Client: The target is the RNase III domain of ribonuclease 3 from Leptospira borgpetersenii serovar Hardjo-bovis. Its site is a mostly helical surface with both hydrophobic and charged side chains.

The target sequence is: FKKLSKKIGIKFSKIEYYNTAFIHSSYKNENPEILEDNERLEFLGDSVLGLVAARSLFQKYPKASEGELSRIKSKIVSTPILNSIAEKLNLGEYLLLGKGEKNSQGKGRRKIAANLFESLVGAIYLDRG

The starting minibinder, 63 residues long, is: SIERILDEMEESVDEQERAARRELERERRAGRGGSSVARRAEAELAILRLLKMMIRFFKRQLQ

Computed backbone of the complex, before any changes:
């Protein structure tokens, strides 16, 4: 994780959160000794990103309607954007996938990469706060 | 326009980054670089940087 922690600019302190963040459910299904995959961290990370994005929009646009704010937020916090950032950070280098998932392409792969970014955000949140 | 909205959102993120960085520096100068306050500021900075990358990428998609 040393390269990744440098790219993000944070020391990974509680490494178990980051280890879990990179375990896809397909890998856990094939490895019964693995107790947890990244789905709960993804759930948490989605809320953390949503909060930070919403806070930024709320502060800058006091006159914008809720509908307008929501539309912009959904475009920024979207699977294509999350996937592109995950690729830029090379998050897939650390990902544990089951055999069947390793050959997936297109929509399924973009979703996995987007979820991986969210699970990383969840891990960062728990590690520092 | 959406591009102007994204520019202003990025400005808000920059402002929040500066605030978190100042807090982290205050803790480090006081010898409290490992405090819970310092750790939370580090996490805030990391998450804000990631959000800024997302905003910048979306802006490039519009060009």
């Amino acid at each position: 994780f040393k390269k990744l922690s440098k790219k993000i600019g944070i020391k990974f302190s509680k490494i178990e959160y980051y280890n879990t963040a990179f375990i896809h459910s397909s890998y856990k299904n094939e490895n019964p000794e693995i107790l947890e995959d990244n789905e709960r961290l993804e759930f948490l990370g989605d809320s953390v990103l949503g909060l930070v994005a919403a806070r930024s929009l709320f502060q800058k646009y006091p006159k914008a309607s809720e509908g307008e704010l929501s539309r912009i937020k959904s475009k920024i916090v979207s699977t294509p954007i999350l996937n592109s950032i995950a690729e830029k950070l090379n998050l897939g280098e650390y990902l544990l996938l089951g055999k069947g998932e390793k050959n997936s392409q297109g929509k399924g792969r973009r979703k996995i990469a987007a979820n991986l970014f969210e699970s990383l955000v969840g891990a960062i949140y728990l590690d520092r706060g | 326009s959406i591009e102007r909205i994204l520019d202003e959102m990025e400005e808000s993120v920059d402002e929040q980054e500066r605030a978190a960085r100042r807090e982290l520096e205050r803790e480090r100068r006081a010898g409290r670089g490992g405090s819970s306050v310092a750790r939370r500021a580090e996490a805030e900075l990391a998450i804000l940087r990631l959000l800024k990358m997302m905003i910048r990428f979306f802006k490039r998609q519009l060009q």

Consultant: All structures and outcomes here are computed, not measured. Each trial edits the parent, meaning the best binder so far.

Client: The starting design has no reliable placement on the target, and so no contacts to describe. What does isoleucine 2 to glutamate, in helix 1, do?

Consultant: It is predicted to boost binding, and it carries forward. Binder Glu2 forms salt bridges with target Arg71 and Lys75 and rests against Ile72. Pairing opposite charges probably helps anchor the helix.

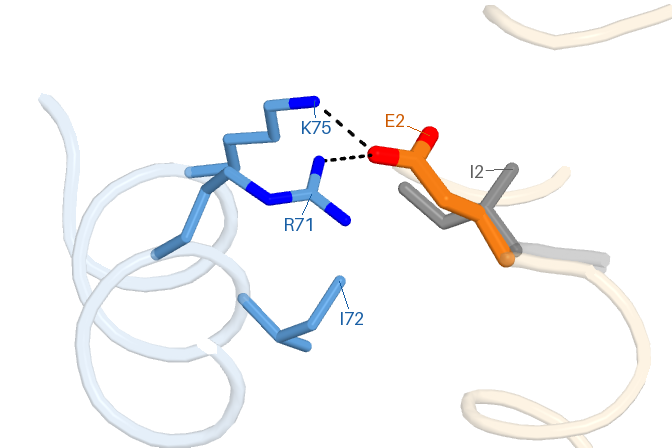
Isoleucine 2 to glutamate, with the old side chain gray, the new one orange, and target Arg71, Ile72 and Lys75 blue. Only one of the repeated predictions is pictured each time, with dashes for its possible hydrogen bonds; some don't hold up in repeat predictions, and the text doesn't count them.

Client: What about glutamate 15 to aspartate with, in helix 2, glutamate 44 to proline? The originals form salt bridges with target Lys60 and Arg55, respectively.

Consultant: Computed binding goes down sharply, so the parent stays. No dependable complex emerges. Proline may disrupt helix 2, though this trial cannot separate the edits.

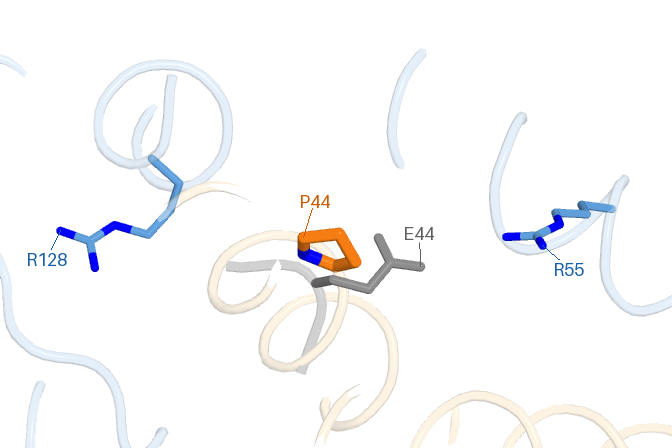
Glutamate 44 to proline, with target Arg55 and Arg128.

Client: Binder Leu50, in helix 2, lies against target Phe117. How does leucine 50 to tyrosine fare?

Consultant: The modelled interaction gets weaker, and leucine stays. Tyrosine reaches target Ile8, Leu89 and Phe117, but binder Met54 loses target Leu49 and Phe117. The bulky ring may disturb its neighbor's packing.

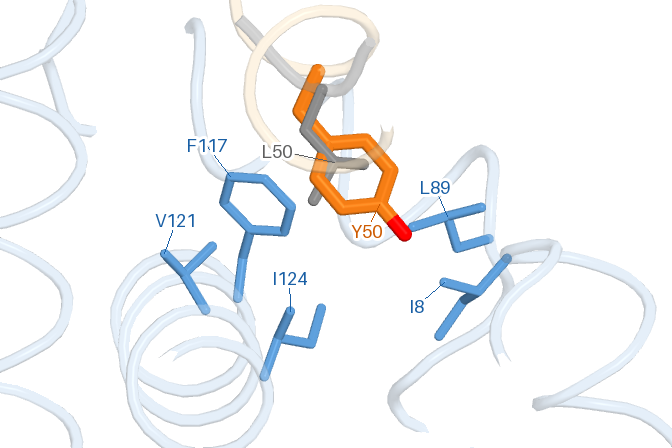
Leucine 50 to tyrosine, with target Ile8, Leu89 and Phe117.

Client: And methionine 54 to leucine, one turn along? Methionine sits among target Leu49, Ile76, Val77, Ile81, Leu82, Ile85 and Phe117.

Consultant: This design is predicted to bind more tightly and becomes the parent. Leucine keeps those partners except Ile76 and Val77. Being less flexible, it may settle into this hydrophobic pocket at lower cost.

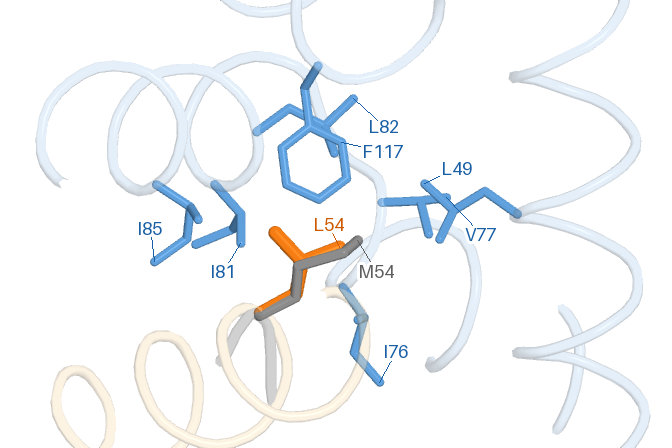
Methionine 54 to leucine, among target Leu49, Ile81, Leu82, Ile85 and Phe117.

Client: In that same pocket, what does leucine 54 to histidine do?

Consultant: It is predicted to weaken binding greatly and is dropped. The binder has no convincing placement, perhaps because a polar ring suits such oily surroundings poorly.

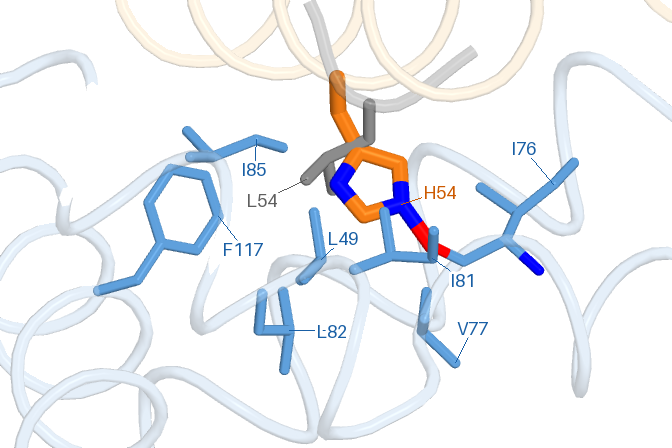
Leucine 54 to histidine, with target Leu49, Ile81, Ile85 and Phe117.

Client: Suppose leucine 54 to isoleucine comes with glutamine 16 to serine. Binder Gln16, in helix 1, hydrogen-bonds to target Arg55 and Ser56.

Consultant: Computed binding goes down steeply, so neither is kept. Serine only grazes target Arg55 and Gln59. Isoleucine trades target Ile85 for Ile76, which binder Ile55 stops touching. Lost hydrogen bonds, altered branching or both could be responsible.

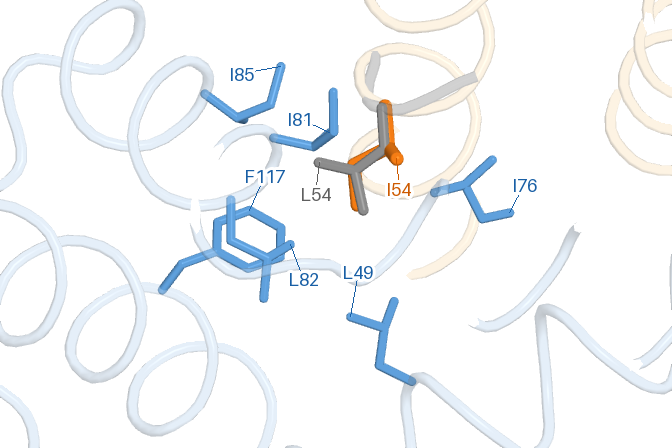
Leucine 54 to isoleucine, with target Leu49, Ile76, Ile85 and Phe117.

Client: Binder Phe57, in helix 2, touches target Ile81, Ser84, Ile85 and Lys88. What comes of phenylalanine 57 to tryptophan?

Consultant: It is predicted to diminish binding, and the parent stands. Tryptophan gains a hydrogen bond to target Ser84 but loses Lys88, while binder Arg49 loses its bond to the target Gly9 backbone. The larger ring may shift the helix.

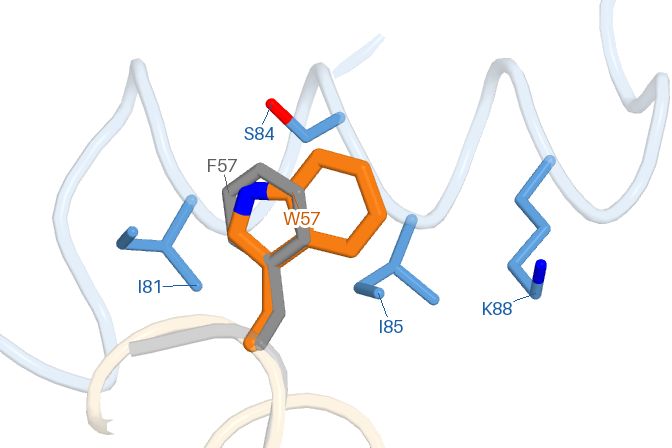
Phenylalanine 57 to tryptophan, with target Ile81, Ser84, Ile85 and Lys88.

Client: What if glutamine 16 to serine accompanies phenylalanine 58 to alanine? That helix 2 ring meets target Lys75 and Ile81.

Consultant: The design is predicted to bind more weakly and is set aside. Serine again lacks glutamine's hydrogen bonds, and alanine scarcely reaches target Ile76 and Ile81. Either shortening could explain it.

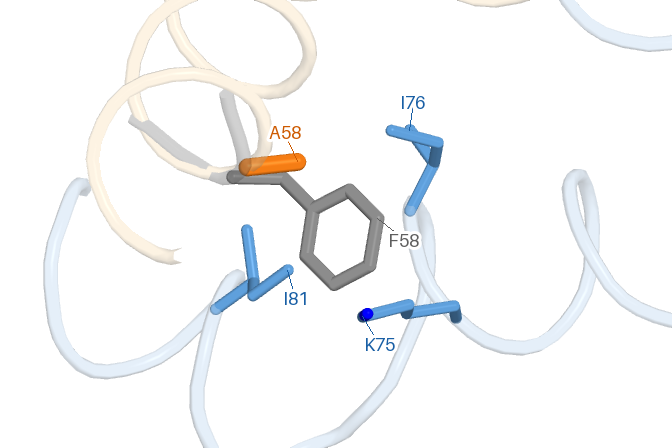
Phenylalanine 58 to alanine, with target Lys75, Ile76 and Ile81.

Client: In helix 2, binder Arg39 leans on target Arg128. How about arginine 39 to glutamine?

Consultant: Computed binding goes down, so arginine remains. Glutamine touches the same residue, leaving the result unexplained by contacts.

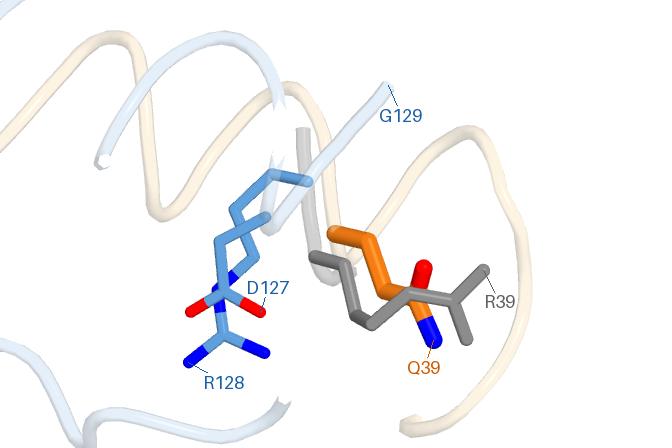
Arginine 39 to glutamine, with target Asp127, Arg128 and Gly129.

Client: And methionine 9 to alanine with leucine 54 to glutamine in the pocket? Binder Met9, in helix 1, contacts target Ala53, Ser56, Leu57 and Ile76.

Consultant: The modelled interaction gets much weaker, and both are dropped. Alanine just brushes target Ser56 and Leu57, while glutamine hydrogen-bonds to the target Ile76 backbone. Lost packing and buried polarity are both plausible causes.

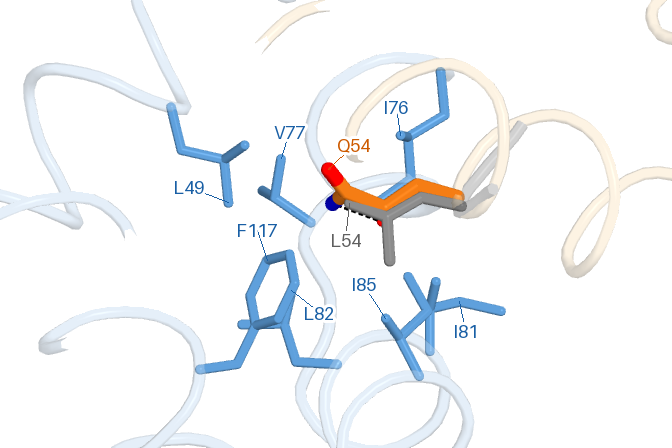
Leucine 54 to glutamine, with target Leu49, Ile76, Ile81, Ile85 and Phe117.

Client: Binder Ala46, in helix 2, nestles against target Ile10 and Ile124. What happens with alanine 46 to tryptophan?

Consultant: It is predicted to diminish binding severely, so alanine stays. No trustworthy bound arrangement remains, suggesting there is too little room for the ring.

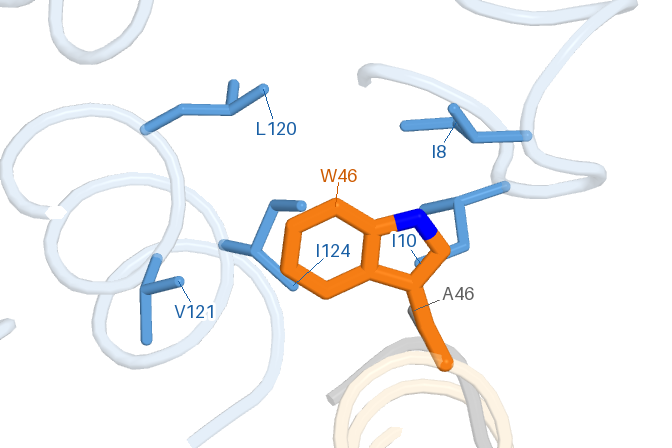
Alanine 46 to tryptophan, with target Ile8, Ile10 and Ile124.

Client: What about leucine 54 to glutamine alone, in its hydrophobic pocket?

Consultant: That design is predicted to bind far more weakly, and leucine stays. Glutamine again bonds to the target Ile76 backbone, while binder Phe57 loses target Ile81 and binder Arg49 loses target Gly9. This edit suffices for a large loss, probably because the bond cannot repay burying an amide.

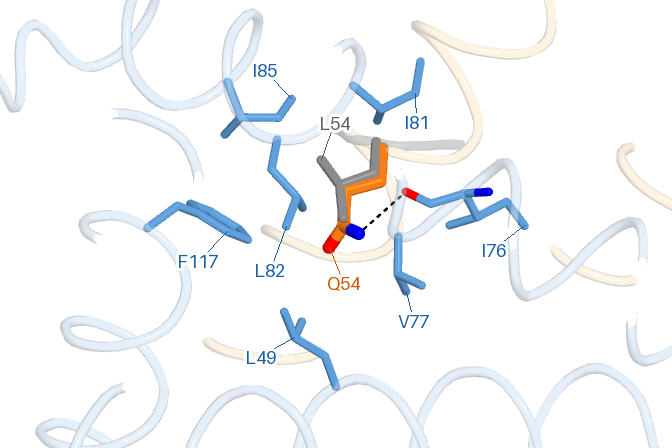
Leucine 54 to glutamine, with target Ile76, Ile81, Leu82, Ile85 and Phe117.

Client: Back beside target Arg128, how does arginine 39 to tyrosine do?

Consultant: Computed binding goes down a long way, leaving the parent in place. Tyrosine still touches target Arg128, and distant binder Glu11 loses its packing against target Lys60. These contacts offer no clear explanation.

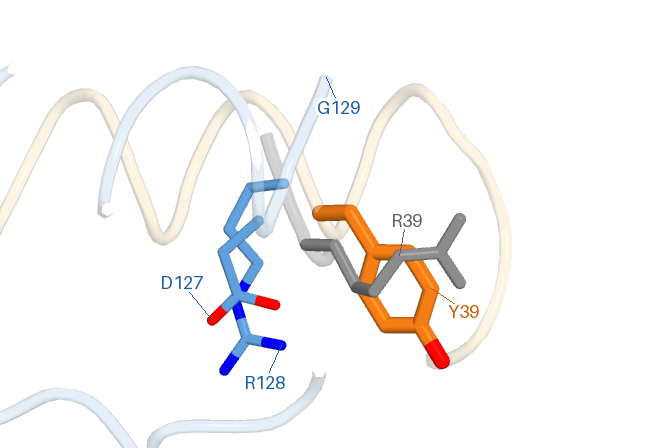
Arginine 39 to tyrosine, with target Asp127, Arg128 and Gly129.

Client: What of glutamate 15 to aspartate with glutamate 42 to alanine? The first glutamate pairs with target Lys60; the second, in helix 2, touches target Ile10.

Consultant: Together they are predicted to strengthen binding, and both carry forward. Aspartate keeps the salt bridge, alanine lightly touches target Ile10, and binder Arg39 gains a hydrogen bond to the target Arg128 backbone. Removing charge beside a hydrophobic residue may help, though neither edit is isolated. Proline now looks the likelier problem in the earlier pairing.

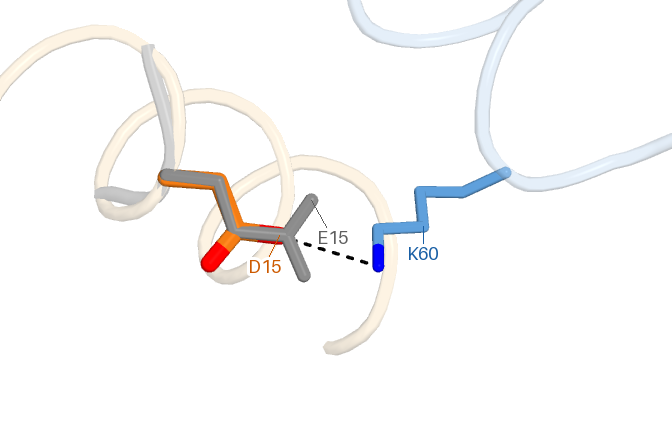
Glutamate 15 to aspartate, with target Lys60.

Client: And glutamate 8 to alanine with phenylalanine 57 to lysine? Binder Glu8, in helix 1, touches target Tyr61; the phenylalanine meets target Ile81, Ser84, Ile85 and Lys88.

Consultant: The modelled interaction gets stronger, making this the parent. Alanine touches target Lys60. Lysine keeps the ring's partners except Lys88 and hydrogen-bonds to target Ser84. Binder Ile5 and Leu6 gain target Glu68 and Ile72, respectively, although binder Glu11 loses its salt bridge to target Lys60. The helices may seat better, through either edit or both.

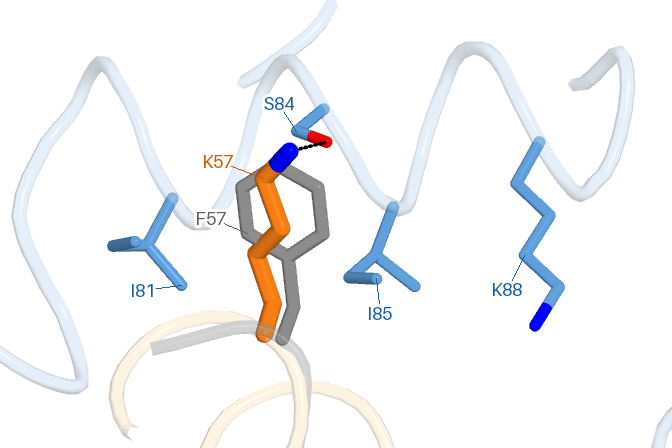
Phenylalanine 57 to lysine, with target Ile81, Ser84, Ile85 and Lys88.

Client: How about glutamate 2 to methionine with isoleucine 47 to threonine? Binder Glu2 pairs with target Arg71 and touches Ile72; binder Ile47, in helix 2, contacts target Val52 and Ile124.

Consultant: The pair is predicted to weaken binding drastically and is discarded. The binder's placement becomes uncertain, possibly from losing a charged anchor, hydrophobic packing or both.

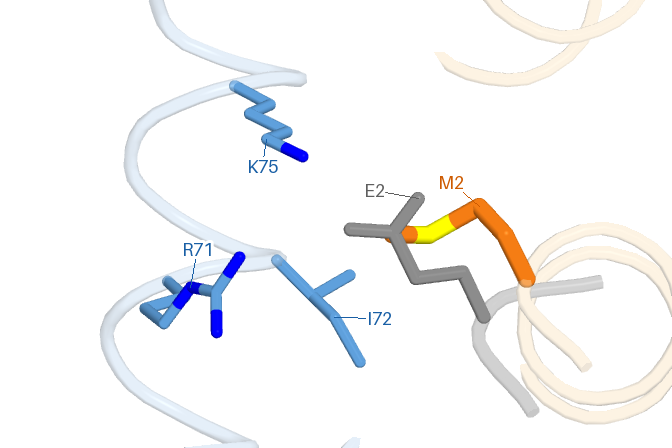
Glutamate 2 to methionine, with target Arg71, Ile72 and Lys75.

Client: Which design comes out best overall?

Consultant: The one carrying Glu2, Ala8, Asp15, Ala42, Leu54 and Lys57. It is predicted to bind far more tightly than the start, with a confidently modelled interface.

Its sequence is: SEERILDAMEESVDDQERAARRELERERRAGRGGSSVARRAAAELAILRLLKMLIRKFKRQLQ

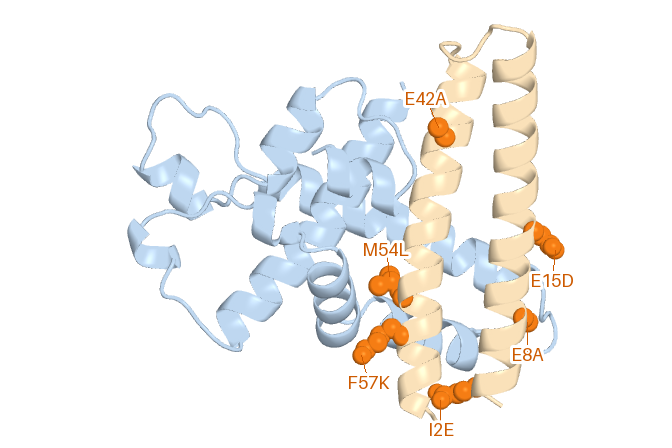
The final complex, with the target pale blue, the binder pale orange and side chains that differ from the start as orange spheres.

Client: So what does this target want from a binder?

Consultant: The predictions favor a closely fitted hydrophobic face on helix 2: leucine at 54 in the target pocket around Leu49, Ile85 and Phe117, leucine at 50, and a small residue at 46. Around it, they favor glutamate at 2 facing target Arg71, and arginine at 39.

Paired edits give less certain support to binder Met9, Ile47 and Phe58 for packing, Gln16 and Lys57 for hydrogen bonds, alanines at 8 and 42, and acids at 15 and 44 facing target Lys60 and Arg55.

The predictions disfavor polar side chains at 54, larger rings at 46, 50 and 57, and probably proline within helix 2.